User: The target is glycine reductase complex component B subunit gamma, from the Terrabacteria group: MNIVLIFDQGLAGAGGKSNPNVGLTAVKGGIGSALMMESHLDKIGAKVAATLYCGNEYFLNNQEEVVTKMTAMVKKVKPDFVVCGPCFNFPDYAKMAAMISAFILEKTDIKSCAMMSVENGETIADYKDKTPIVKMPKKGGTGLNDSFSDLCDLIKATVEASGDLESIKERVCY

The starting design is a 65-residue minibinder: GEFIIKLEPEDVDEPLQVLAQFKRESDGNLYLLALVNGVFYRRRVENAKRVEARQEGDVLVIRYS

Modelled complex:
Amino acid sequence: MNIVLIFDQGLAGAGGKSNPNVGLTAVKGGIGSALMMESHLDKIGAKVAATLYCGNEYFLNNQEEVVTKMTAMVKKVKPDFVVCGPCFNFPDYAKMAAMISAFILEKTDIKSCAMMSVENGETIADYKDKTPIVKMPKKGGTGLNDSFSDLCDLIKATVEASGDLESIKERVCY
Amino acid sequence: GEFIIKLEPEDVDEPLQVLAQFKRESDGNLYLLALVNGVFYRRRVENAKRVEARQEGDVLVIRYS
Repeated sequence: MNIVLIFDQGLAGAGGKSNPNVGLTAVKGGIGSALMMESHLDKIGAKVAATLYCGNEYFLNNQEEVVTKMTAMVKKVKPDFVVCGPCFNFPDYAKMAAMISAFILEKTDIKSCAMMSVENGETIADYKDKTPIVKMPKKGGTGLNDSFSDLCDLIKATVEASGDLESIKERVCY
Repeated sequence: GEFIIKLEPEDVDEPLQVLAQFKRESDGNLYLLALVNGVFYRRRVENAKRVEARQEGDVLVIRYS
């Protein structure tokens, strides 16, 4: 199966907090944090077809453009699933991830989720009924690799239309 | 070897979330990959098999051997 990853500048390795205005960018294959997620994705036969990213400040100043253009790029790639995250405790990235994932589910046949930590309470409350939001450890917490495994359980169950899908969502999502 | 990451002021007094691993990439080179509080770092290394990370004041020191 082919997936698309939606990153901010930090997850993409494009400058961290010093480069929050990097423009909307599409890269073939997995870059940045995708390289650390590969062992988990491989276990479900998933490959990263593309990575899309932009800076957190770029998103805040161009929200409709980012959501619309990233969705259009996703539609051109035609992935089996889109992962918007892992956002950690970054509120701007969490908002972008939830907005894009919800928009993809509303406007296309493509499956998607967001992934973020509990510190993003407002975004979680606003979007958990519009898109699946996978749990991950809070800042300083342990179990990041376990949360990547949980993400992969959701991806597999969704793409395969598993009878376990709702049970898996109850376990791994908010 | 070592790889030193300057922490943001707001991160200095808080617990860090660090994932570090090695990956041989398609160019034949070995890389140290690190995810530190949601920020990705990548550095070419030579013949390393062990990695440890420790905060030392306002820096994270990733030592590899």

Where do they meet?

Expert: The binder lays its strands over a hydrophobic patch around target L35, M36, F88 and L144, while acidic binder loop residues reach target K17 and K139. All structures here are predicted, and every verdict on binding is calculated from their interfaces rather than measured.

User: What happens with Q21F and L35I together?

Expert: Binder Q21, on strand 2, rests against target M36, and binder L35, on strand 3, touches target M36 and F88. Predicted affinity falls, so the starting design remains the baseline. Both new residues keep those partners. The bulky ring or the branching of isoleucine may fit less well, but this candidate cannot separate the two.

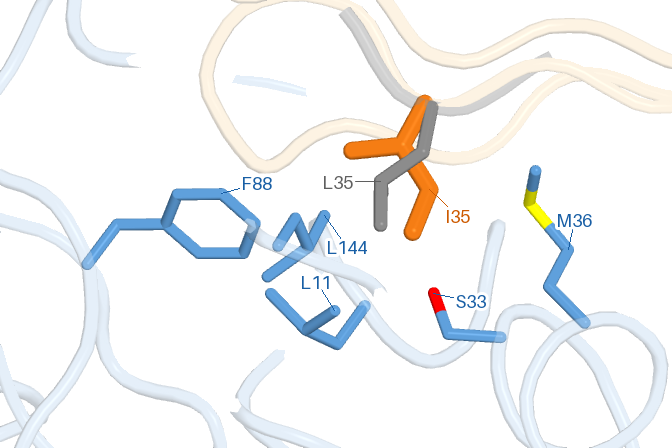
Binder L35I beside target M36 and F88, with the old side chain gray, the new one orange and target residues blue. Here and below, any dashes link polar atoms that lie close in one sampled model; the text counts only contacts that most of the models share.

User: What about L16H?

Expert: Binder L16 is a loop residue that only grazes target G140. Predicted affinity stays about level, and the baseline stands. Histidine makes the same marginal contact, so the position probably contributes little to the interface.

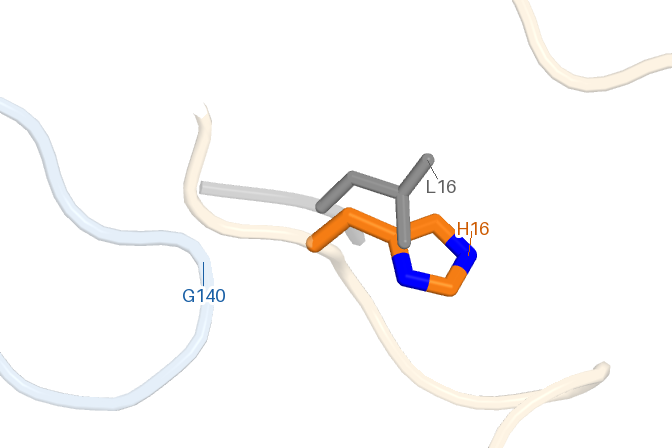
Binder L16H near target G140.

User: How does L35V fare?

Expert: Binder L35 lies against target M36 and F88. The calculation disfavors the mutation, and leucine stays. Valine still reaches both partners, but binder L19 loses contact with target N145. A shorter side chain that branches next to the backbone probably fills this space less well.

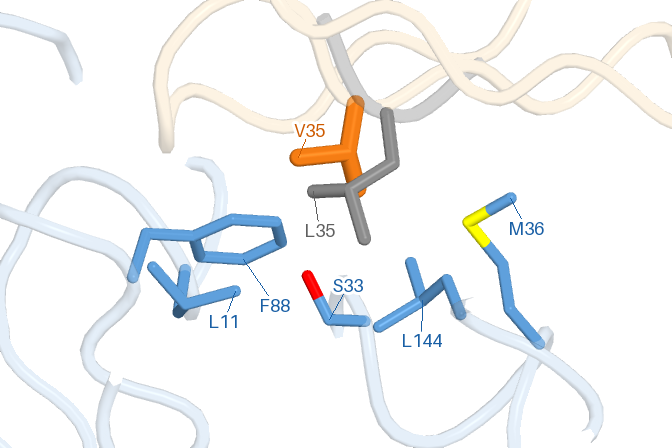
Binder L35V among target L11, S33, M36, F88 and L144.

User: What does V51F do?

Expert: Binder V51, on strand 5, has no consistent contact with the target. Predicted affinity rises, and V51F enters the baseline. Phenylalanine has no such contact either, so the interface does not explain the gain. An effect on the binder's own fold is one possibility.

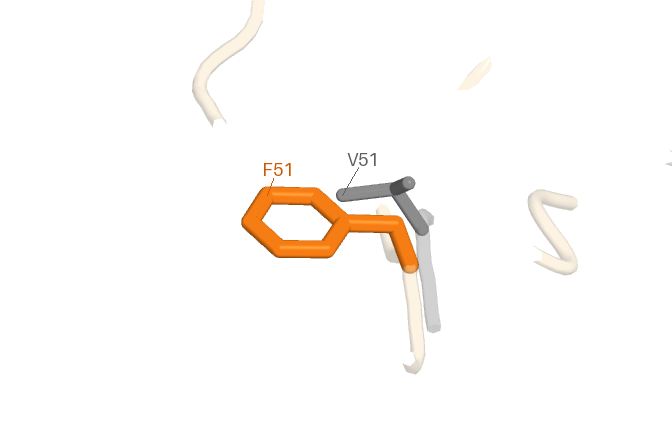
Binder V51F, with no target residue close enough to draw.

User: And Q17S?

Expert: Binder Q17 reaches from a loop to target F88. This candidate is favored by the calculation, so Q17S joins V51F in the baseline. Serine gives up the F88 contact and hydrogen bonds to the backbone of target G140. A small polar side chain may suit this glycine-rich target loop, where the backbone is easy to approach.

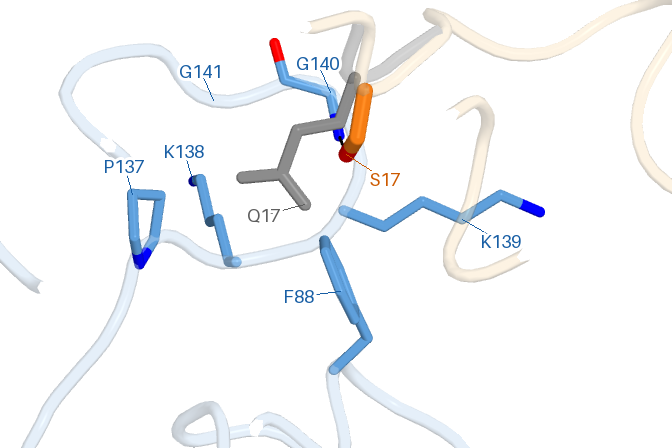
Binder Q17S beside target F88 and the loop from P137 to G141.

User: What comes of combining S17Y and L19W?

Expert: Binder S17 bonds to target G140, while binder L19, on strand 2, touches target M36, L144 and N145. Predicted affinity falls sharply, and neither mutation is kept.

Tyrosine contacts target F88, N89, K138 and K139, and hydrogen bonds to the P137 and K139 backbones. Tryptophan meets target M36, M37, L144 and F148. Other hydrogen bonds appear, but binder E14 loses its salt bridge to target K139, and binder V39 leaves target G10. The large rings may distort the fit despite their added contacts, though neither can be blamed alone.

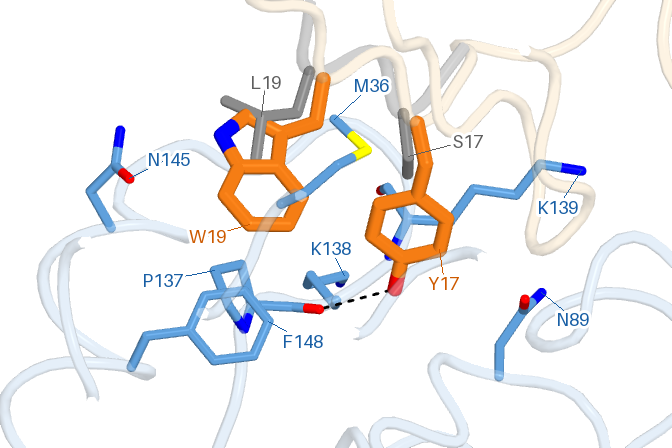
Binder S17Y and L19W with target M36, N89, K138, K139 and F148.

User: How about A20V?

Expert: Binder A20, on strand 2, hardly reaches target M36. The prediction is essentially unchanged, so alanine stays. Valine is just as peripheral, although binder S17 now touches target F88. Since side chains alternate along a strand, this one probably faces away from the interface.

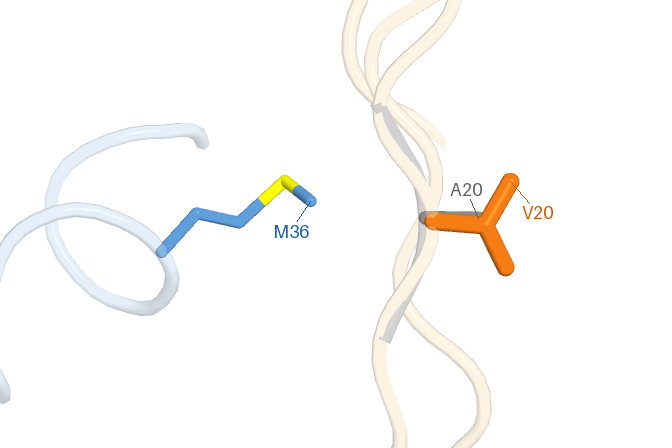
Binder A20V near target M36.

User: What is the effect of F3R?

Expert: Binder F3, on strand 1, makes no lasting target contact. The calculation strongly disfavors this candidate, and it is dropped. Arginine makes none either, but the binder's acidic loop rearranges. Binder E8 leaves target K17, and binder E10 and E14 lose their salt bridges, with E10 instead touching target G16 and bonding to the K17 and S18 backbones. F3 may support the fold that positions this loop.

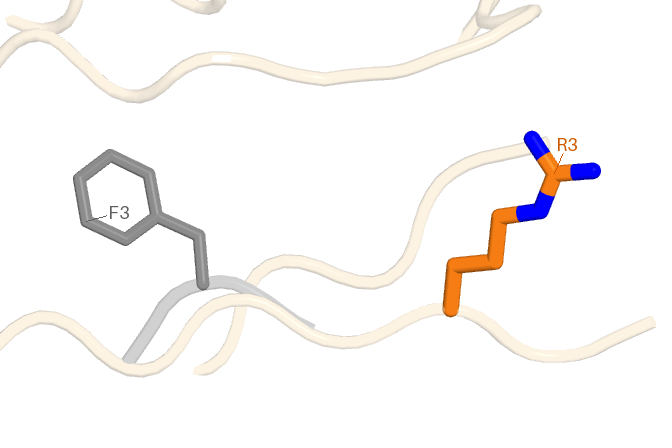
Binder F3R, with the old binder laid onto the new pose and no target residue close enough to draw.

User: What does L16H do on the present baseline?

Expert: Binder L16 still just brushes target G140. Predicted affinity again holds steady, and leucine is retained. Histidine remains at the margin, while binder S17 gains contact with target F88 and binder E14 loses its salt bridge to target K139. Losing that bridge therefore need not be costly.

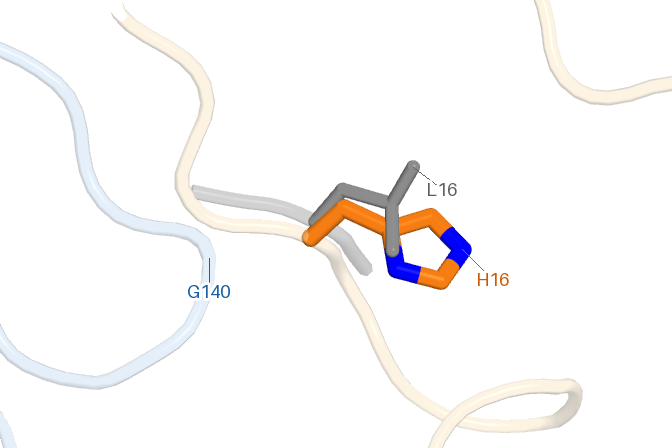
Binder L16H beside target G140.

User: What about L35M?

Expert: In this baseline, binder L35 touches target L11, S33, M36 and F88. The calculation has no clear preference, so the baseline is unchanged. Methionine trades target L11 for F148, and binder S17 picks up target F88. The flexible, unbranched chain seems to be an even substitute for leucine.

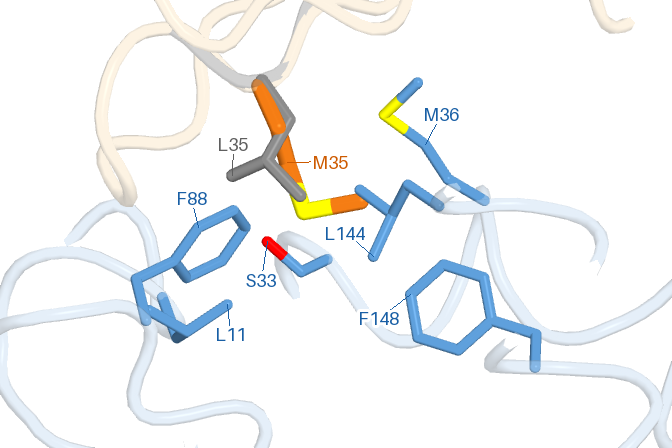
Binder L35M among target L11, S33, M36, F88 and F148.

User: And E25L together with L35M?

Expert: Binder E25, on strand 2, skims the target's L35, while the binder's own L35 meets target L11, S33, M36 and F88. Predicted affinity rises, and both mutations are carried forward.

Binder L25 settles against target L35, and binder M35 again exchanges target L11 for F148. Binder K23 shifts from leaning on target L35 to hydrogen bonding with its backbone. Because L35M alone is neutral, the gain points to E25L, possibly in concert with methionine. Leucine likely covers the hydrophobic target side chain better than a charged glutamate can.

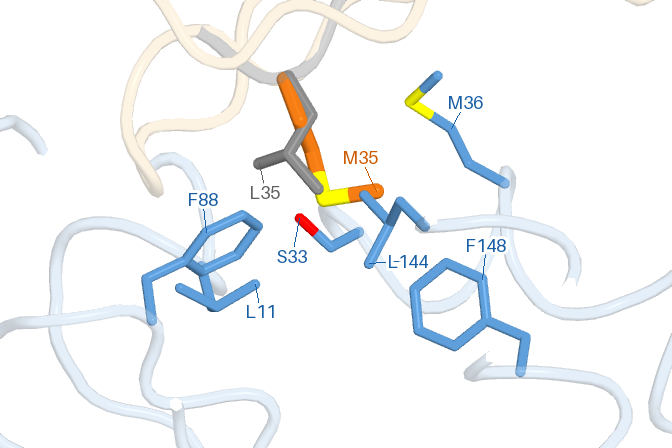
Binder L35M in the paired candidate, with target L11, S33, M36, F88 and F148.

User: How do E8A and L25N fare together?

Expert: Binder E8, in the acidic loop, lies along target K17, and binder L25 covers target L35. The pair is disfavored by the calculation and set aside. Alanine scarcely reaches K17, and asparagine has no stable target contact. Binder D11 gains a salt bridge to target K17, while binder K23 swaps its hydrogen bond to target L35 for simple packing. Lost coverage at either mutated position could explain the decline.

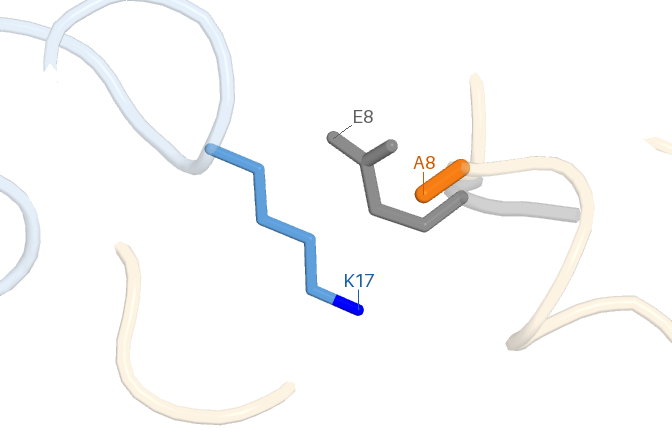
Binder E8A beside target K17.

User: What happens with K23W?

Expert: Binder K23, on strand 2, bonds to the backbone of target L35 and forms a salt bridge with target E38. Predicted affinity falls, so lysine stays. Tryptophan hydrogen bonds to E38 and touches target S39, which apparently does not replace the charge pairing and backbone bond.

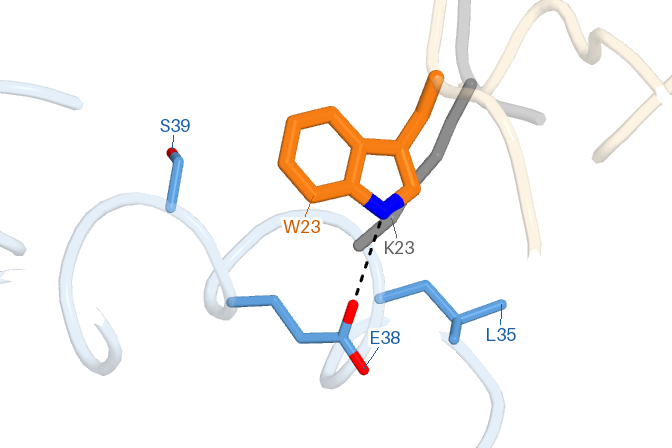
Binder K23W with target L35, E38 and S39.

User: And L19V?

Expert: Binder L19 sits among target M36, L144 and N145. The calculation disfavors valine, and the baseline holds. The shorter side chain keeps M36 and L144 but loses N145, suggesting that leucine's reach matters here.

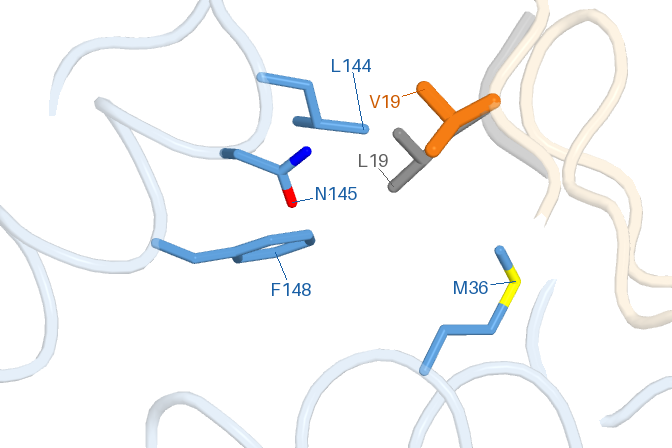
Binder L19V near target M36, L144, N145 and F148.

User: What does F40K do?

Expert: Binder F40, on strand 4, nestles against target G13, G32, S33 and M36, and its backbone hydrogen bonds to that of target G10. Predicted affinity falls steeply, and the mutation is discarded. The binder can no longer be placed reliably, so there are no new contacts to interpret. Glycines leave room for a flat ring to lie close, and burying a charge there is probably costly.

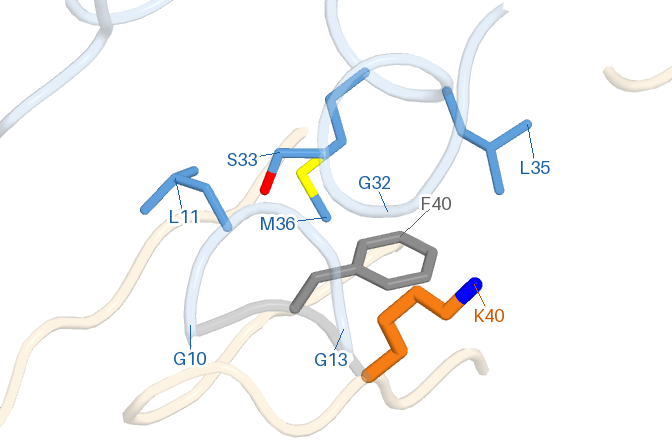
Binder F40K with target G10, G13, G32, S33 and M36.

User: How about Q21E with G38A?

Expert: Binder Q21 touches target M36, and binder G38, in a loop, lies just within reach of target G10, L11, F88 and F90. This candidate is heavily disfavored by the calculation and is not kept. Its position on the target is too uncertain to assign contacts. Either the new charge or the added methyl group could be responsible.

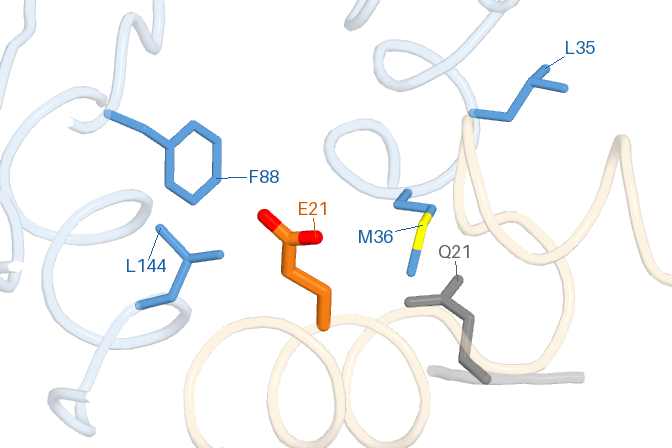
Binder Q21E, with the candidate laid onto the earlier design's pose, near target L35, M36, F88 and L144.

User: And Q21E alone?

Expert: Binder Q21 again starts against target M36. Predicted affinity hardly moves, and glutamine stays. Glutamate keeps that contact, which implicates G38A, alone or in combination, in the previous drop. The binder loop may need glycine's small size or backbone flexibility.

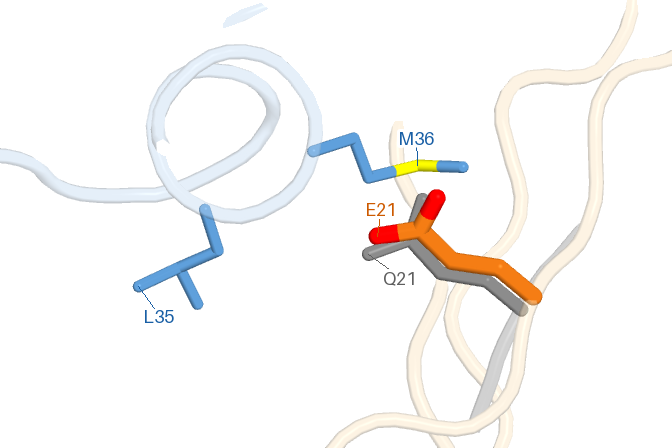
Binder Q21E beside target L35 and M36.

User: Which design comes out best overall?

Expert: The design carrying Q17S, E25L, L35M and V51F has far higher predicted affinity than the start, and its interface is modelled with confidence. Its sequence is: GEFIIKLEPEDVDEPLSVLAQFKRLSDGNLYLLAMVNGVFYRRRVENAKRFEARQEGDVLVIRYS

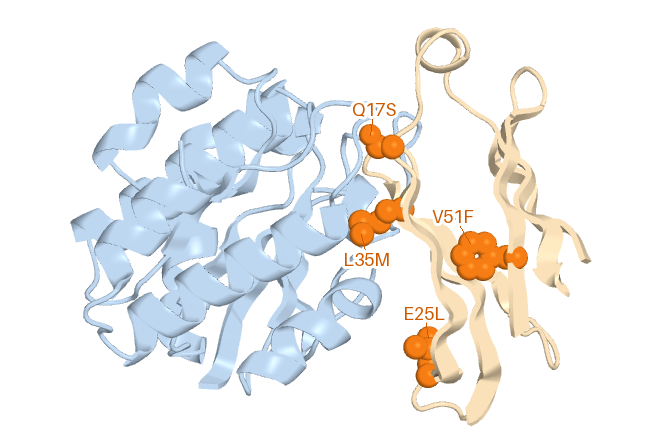
The whole final complex, with the target pale blue, the binder pale orange and side chains that differ from the start as orange spheres.

User: What does this target want from a binder?

Expert: The predictions favor well-fitted hydrophobic cover around target L35, M36 and F88. On the binder, that means aromatic F40 against the glycine-rich surface, leucines at 19, 25 and 33, and leucine or methionine at 35. Around this center, they favor a small hydrogen-bonding residue at binder 17 and lysine at 23 opposite target E38, with the acidic loop retained near target K17 and K139. They also prefer phenylalanine at binder 3 and 51, away from the interface, while the mutations L16H, A20V and Q21E make little difference.

The predictions argue against positive charge at binder 3 or 40, valine at 19 or 35, tryptophan at 23, large rings at 17 and 19 together, and probably replacing binder G38.